Designing a minibinder for a peptidase C39-like domain

The target is a peptidase C39-like domain-containing protein from Bacillariophyta.

Target sequence: MTQLRPQTSTPHKINQDDFSPGRGNALQAAVASIFGLDLKKVPNFIEMPEGYEAAIQKFCQEGGSDCIKIALQTSDNDSSALERYNGNLCILRGKSPRGDFGHVVVAKRVGDGFEMMHDPHPDGTFLDEGEKFGWCMFFA

Starting binder: MRLVYRYEYEYKRKDYNFEDIDWRVMREAREKVAKLLGVSPDDLSPDSNTVPLPDGRVRLYIYVYLN

Here is the predicted structure of the unmutated complex.
């Protein structure tokens, strides 16, 4: 079977298994959670030589889907681009609650915000609310 | 949103990482642009992307948008 379908409303709960500072595999686990795959069946995108975004795009396209990364915006007037993703799962990148570095979680676009769905880190603390920038990535 | 600044950085592959370097440079660019334009960092939305270079290095693009 060559098709990979992202989950529509509820992710699987695949946790990261590398917690090395700066090299944790939360992104691999987030994609695995969205696609309902074992961690080992998903590339560790942050280590891919083409860069993580291109690697995720290739993974999706080879499986018959696609992805789009969108900068998080503080403006209320960007609703048309995100409205089509209302109710959809995404990867949400923000500040880690564990230190001055980034982290990714699985979220769902709801209204003008996001509902936290799964934190690949087992401490379940999601993202730090003190810095409100980053990006989100949707799948279809 | 409107793109107001774009920055490019190059790293040896071993010196670049997604969680630490990518995040910190994105935040630093946001803060730098805020000072240059005289606006709050909250008015700015940064984004990042990496691409491989032919010589095996990684180029980090940082885009800073004004909301």

All structures and binding outcomes here are computed predictions, not laboratory measurements.

The first design edits the binder with E19→H, W23→L and D47→W. Loop residue E19 hydrogen-bonds to the target backbone at G24 and G102, helical W23 lies against target G94, K95, F101, G102 and F133, and strand residue D47 forms a salt bridge with target K69. Predicted binding is far weaker, so the starting binder remains the incumbent, the best design so far. No reliable complex emerges. Shrinking a large aromatic and removing a charge pair could each contribute.

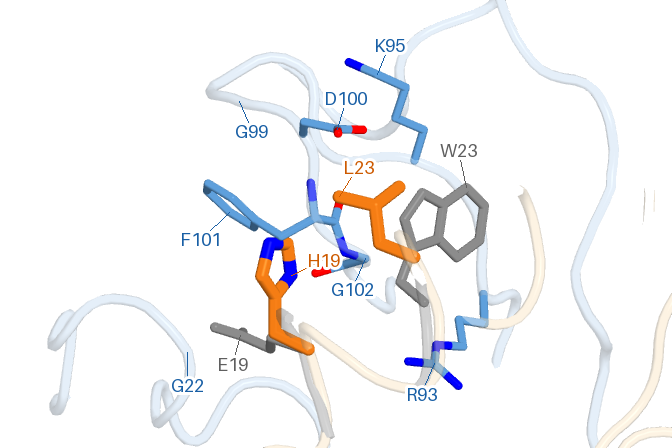
E19→H and W23→L, overlaid on the starting complex near target G22, K95 and F101, with old side chains gray, new ones orange and target residues blue. Here and below, any dashes link polar atoms that lie close in one sampled model; the description keeps to bonds found in a majority of the models.

The second design makes E19→D, D42→S and T50→I. E19 touches target G22, G24 and G102, the loop backbone at D42 bonds to target T74, and strand residue T50 grazes target E50, G51 and Y52. This set is computed to be favorable and becomes the incumbent. D19 retains only the backbone bond to G102, S42 preserves the T74 bond, and I50 rests on G51. Backbone bonds can survive a side-chain swap, though which edit helps is unresolved.

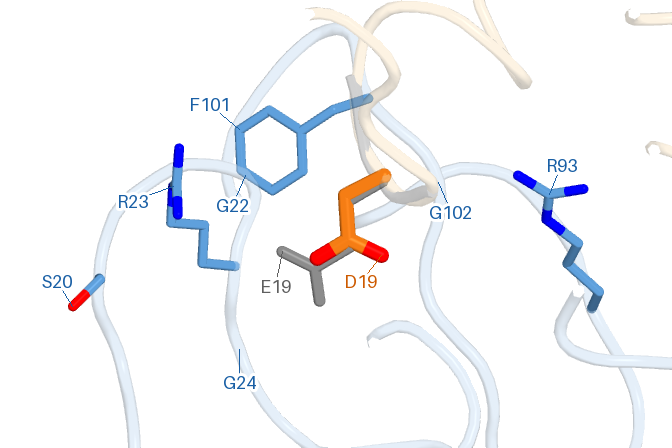
E19→D beside target G22, G24, R93 and G102.

Next come D20→M, P41→Y and N67→Q. Helical D20 brushes target D100 and F101, loop residue P41 brushes target T74, and terminal N67 touches target Q73 and hydrogen-bonds to T74. The design is far inferior by the score. It cannot be placed reliably on the target, so the contacts offer no explanation.

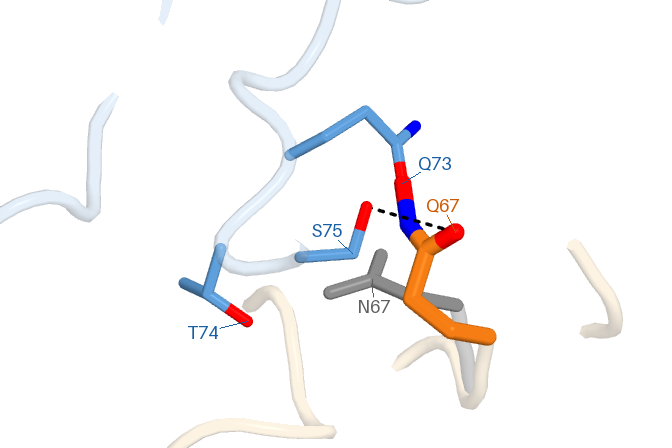
N67→Q with target Q73, T74 and S75.

The fourth design combines K12→P in the first strand with the loop edits K14→E and D43→S. K12 has no lasting contact, while K14 and D43 only skim target R23 and T74, respectively. Predicted binding is stronger, and all three edits carry forward. None of the new residues steadily touches the target, but binder Y16 gains a hydrogen bond to the backbone of target I46, and binder D19 bonds through its backbone to target R93 and leans on target F101. The benefit may be indirect, through a better-positioned binding loop.

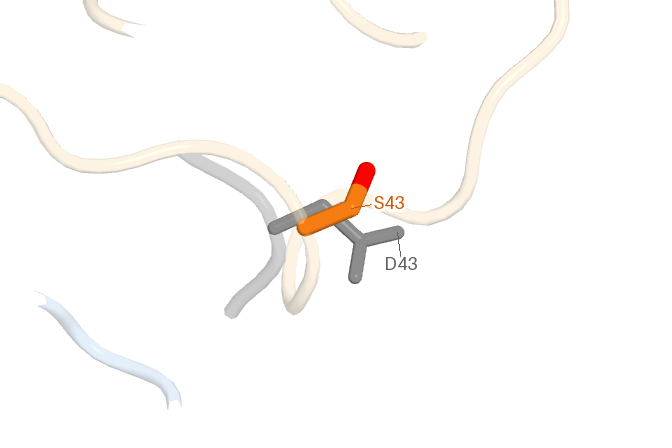
D43→S, with no target residue near enough to draw.

The fifth design makes only R13→K, at a loop arginine lying near the similarly positive target R23. The edit is predicted to be strongly deleterious. K13 finds no steady partner, and the bonds just gained by binder Y16 and D19 disappear. Because the charge is unchanged, arginine's shape or hydrogen-bonding capacity may be what supports the loop.

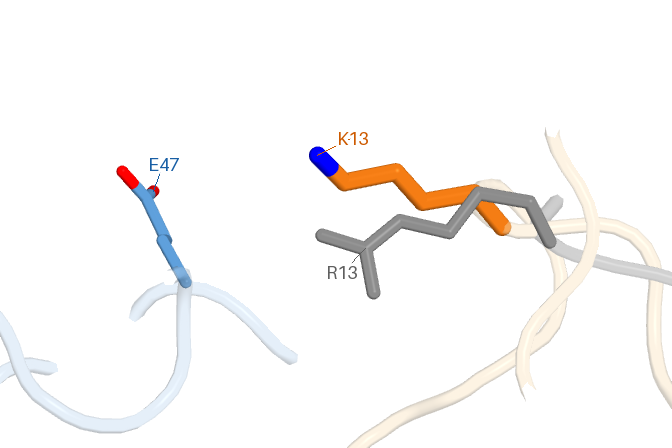
R13→K near target E47.

The sixth design carries N17→S, D19→L and N49→Y. In the loop, N17 touches target G22 and D19 engages target R93, F101 and G102, while strand residue N49 hydrogen-bonds to target E53. The combination is computed to be highly unfavorable, with no dependable bound arrangement. Asparagine and aspartate often stabilize turns, so replacing them may disturb the loop, although the tyrosine could also be responsible.

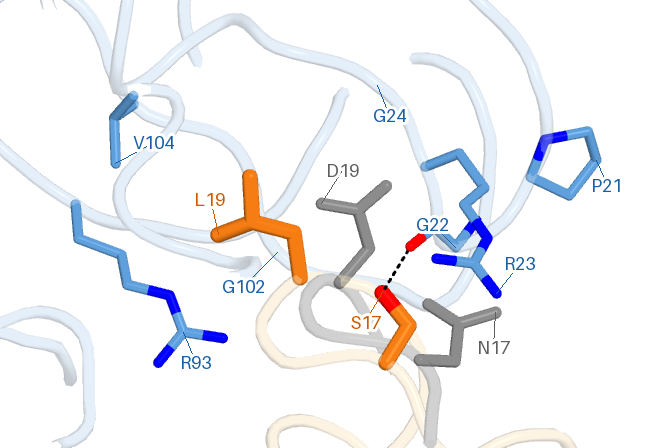
D19→L and N17→S near target G22, R93 and G102.

In the seventh design, S45→V replaces a second-strand serine that hydrogen-bonds to the backbone of target T74. Predicted binding is much weaker. Valine touches target Q73 but has no hydroxyl to supply that bond, and the loop's bonds to target I46 and R93 also go. A small polar residue seems better suited here.

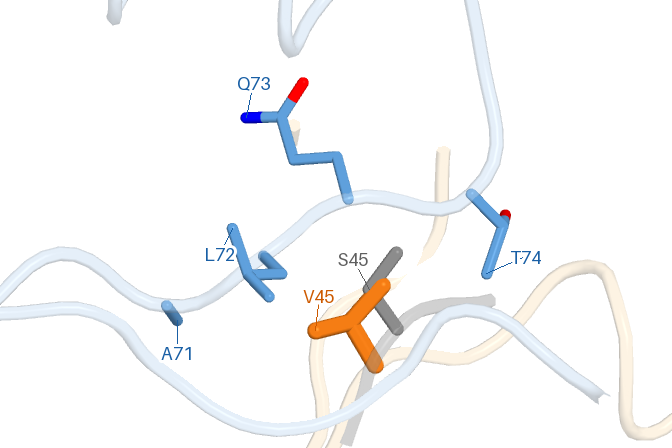
S45→V alongside target L72, Q73 and T74.

The eighth design joins the helix edits W23→F and V25→L with N49→E. W23 covers the target patch around F101 and F133 and now hydrogen-bonds to target E131. V25 has no regular contact, and N49 bonds to target E53. By the score, the result is far inferior. F23 keeps most of the packing but lacks the ring NH needed to bond to E131, and E49 loses E53, perhaps through repulsion between acids. Either loss could matter.

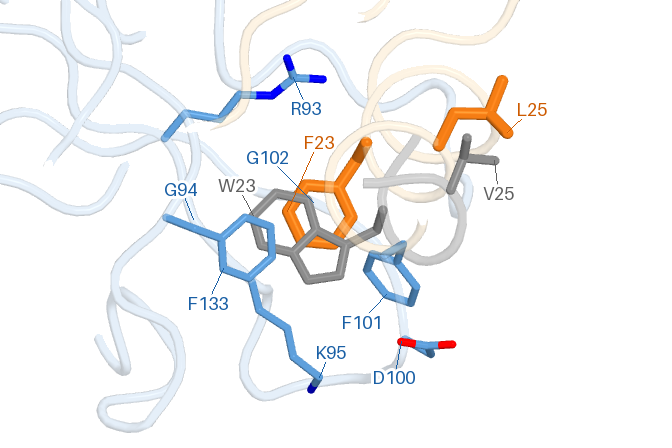
W23→F and V25→L with target R93, K95, F101 and F133.

D19→E, P46→L and I50→T make up the ninth design. D19 contacts target R93, F101 and G102, strand residue P46 sits on target F133, and I50 now only grazes target G51 and Y52. Together the edits are predicted to be very deleterious. E19 holds only G102, L46 scarcely reaches F133, and T50 stays marginal. The longer acid may fit the loop less well, and leucine may not reproduce proline's compact fit.

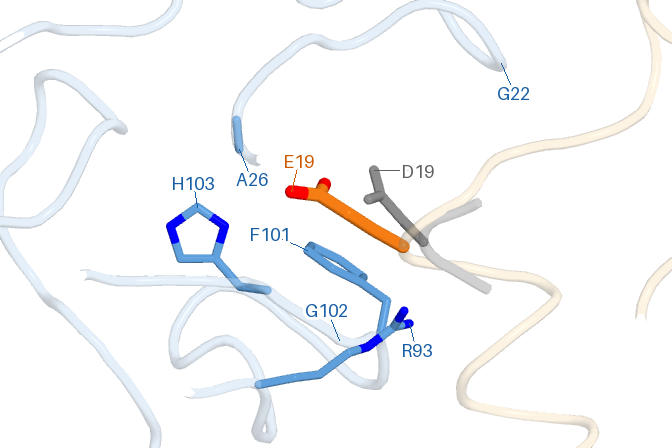
D19→E among target R93, F101 and G102.

The tenth design makes R13→K, D15→K and D22→E. R13 lies near target R23, loop residue D15 has no stable contact, and helical D22 forms a salt bridge with target R93. Predicted binding is far weaker. E22 keeps the bridge and adds a hydrogen bond to target Y52, while neither lysine engages. Since R13→K is costly alone, the result says little about glutamate at 22.

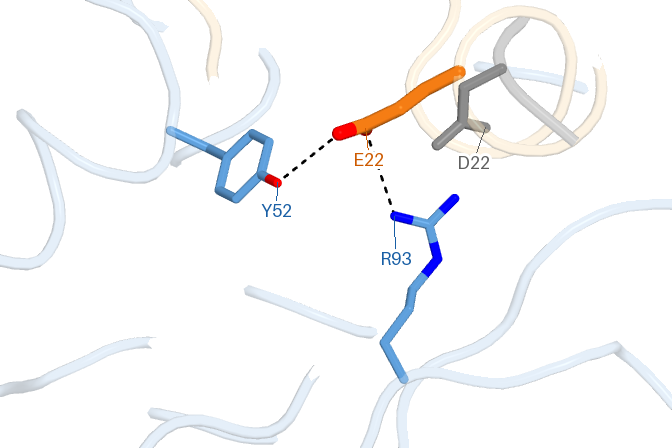
D22→E with target Y52 and R93.

The eleventh design has R13→A, R30→A and N67→S. R13 neighbors target R23, and both helical R30 and terminal N67 hydrogen-bond to target T74. These edits are computed to be strongly unfavorable. Neither alanine holds a contact, and S67 bonds to target Q73 instead. Any relief of charge repulsion at 13 is apparently outweighed, perhaps by the lost T74 bonds or a shifted loop.

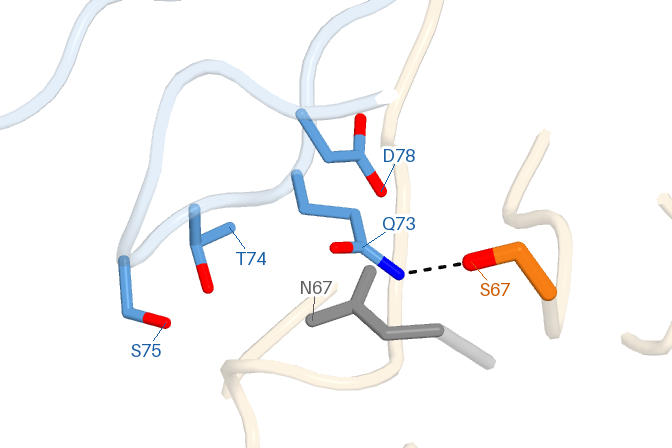
N67→S near target Q73, T74 and S75.

The twelfth design is the single edit F18→Y. This loop phenylalanine nestles against target I46 and Y52, with its backbone bonded to target R93. The variant is far inferior by the score. Tyrosine keeps those neighbors and hydrogen-bonds to R93, yet binder Y16 and D19 lose their bonds to I46 and R93. Accommodating the hydroxyl probably displaces the surrounding loop.

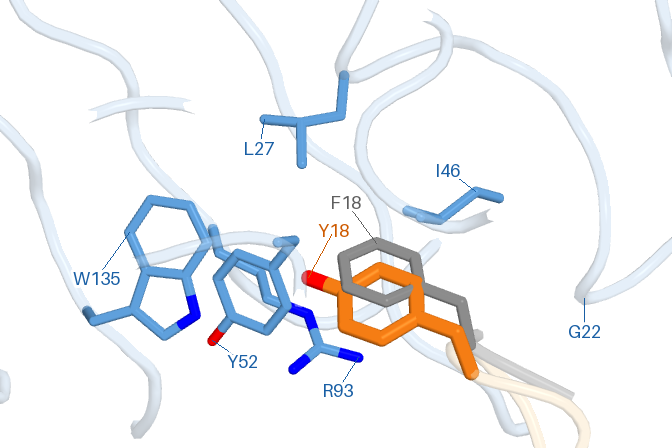
F18→Y among target L27, I46, Y52 and R93.

In the thirteenth design, M26→F changes a helical methionine resting on target F133. The edit is predicted to be severely deleterious. No trustworthy complex is obtained, so one can only infer that a rigid ring fails to fit where a flexible chain does.

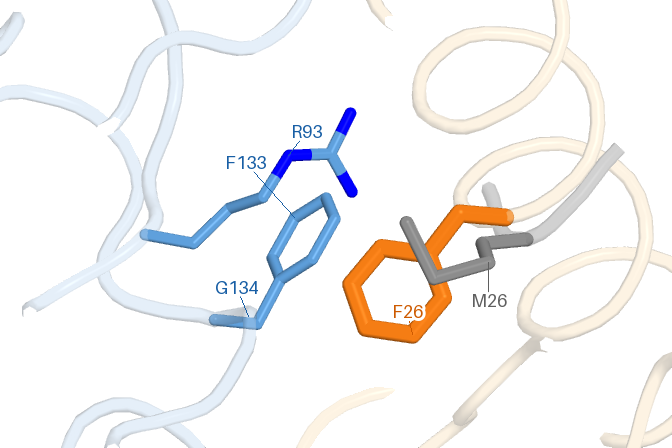
M26→F beside target R93, F133 and G134.

The fourteenth design combines R27→V, D47→E and N67→Q. Helical R27 pairs with target D100 and E131, D47 pairs with target K69 while touching target A71 and W135, and N67 bonds to target T74. Predicted binding is much weaker. E47 retains its partners, Q67 shifts to target Q73 and S75, and V27 trades its salt bridges for contact with target F133. That trade is a plausible cause, though it is not tested alone.

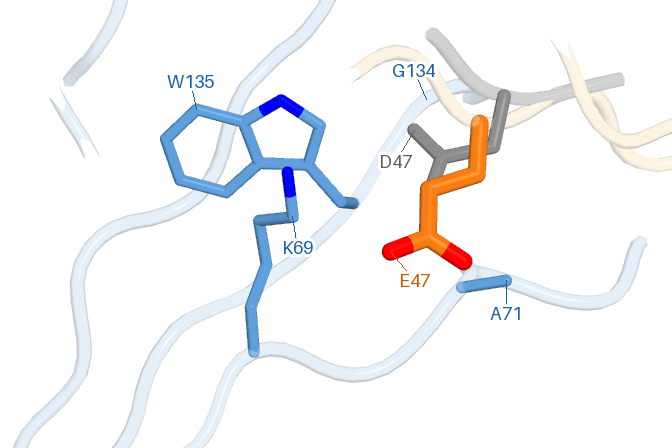
D47→E with target K69, A71 and W135.

The fifteenth design makes E8→I, at a first-strand position with no lasting target contact. It is superior by the score and becomes the incumbent. I8 also stays out of the interface, while binder R24 gains a salt bridge to target D100. Isoleucine favors strands and removes a negative charge, so an indirect effect on the fold or its electrostatics is possible.

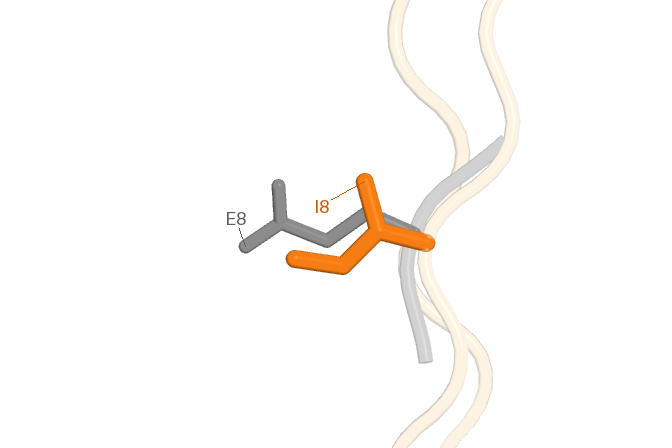
E8→I, with no target residue within drawing range.

The sixteenth design brings M1→R, D20→L and P46→L. Terminal M1 lies against target A71 and Q73, D20 against target F101, and P46 against target F133. The set is computed to be highly unfavorable. L20 still meets F101, but R1 hardly reaches A71 and L46 leaves F133. Lost nonpolar packing at 1 and 46 may account for the decline.

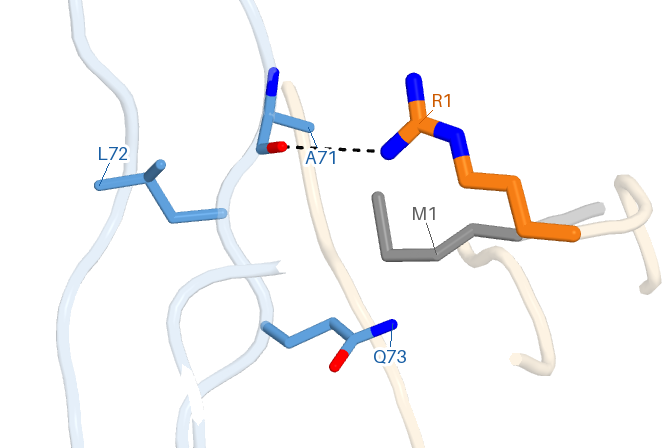
M1→R near target A71, L72 and Q73.

The seventeenth design makes R13→L, S42→T and I50→L. In this incumbent R13 has no steady partner, the S42 backbone bonds to target T74, and I50 rests on target Y52. Predicted binding is far weaker. L13 remains unengaged, T42 keeps the bond, and L50 only skims Y52. Binder F18 also loses target L27 and V104, suggesting that the loop sits less snugly.

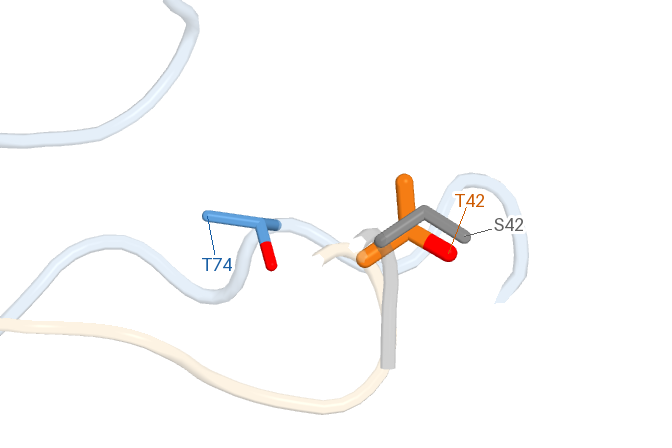
S42→T beside target T74.

The best design overall is the fifteenth, which carries E8→I, K12→P, K14→E, E19→D, D42→S, D43→S and T50→I. It is far superior to the start by the score, and its interface is predicted with confidence.

Final binder: MRLVYRYIYEYPREDYNFDDIDWRVMREAREKVAKLLGVSPSSLSPDSNIVPLPDGRVRLYIYVYLN

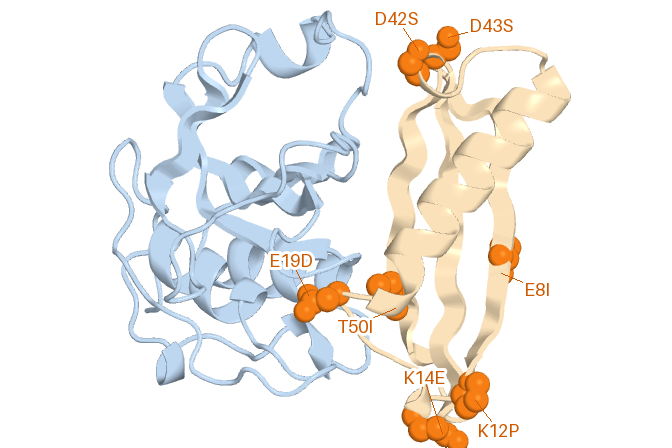
The final complex, with the target pale blue, the binder pale orange and side chains that differ from the start as orange spheres.

The predictions favor a binder loop with phenylalanine at 18 against target L27, I46, Y52 and V104, flanked by Y16 bonding to the target I46 backbone and a short aspartate at 19 whose backbone meets target R93 and G102. The flanking bonds to I46 and R93 vanish in many inferior designs, even after distant edits. On the helix, the preferred pattern is tryptophan at 23 spanning target F101 and F133, flexible methionine at 26, and complementary charges: binder D22 for target R93, binder R24 and R27 for target D100, and R27 also for target E131.

Along the second strand, the favored binder has a small hydroxyl at 45, proline at 46, an acid at 47 for target K69, a neutral amide at 49 for target E53, and isoleucine at 50 on target Y52. Binder R30 and N67 add bonds to target T74. Many of these preferences rest on combined edits. The clearest changes to avoid, each predicted to be very costly alone, are lysine at 13, tyrosine at 18, valine at 45 and phenylalanine at 26. Predicted gains can instead come from supporting positions outside the interface, as isoleucine at 8 shows.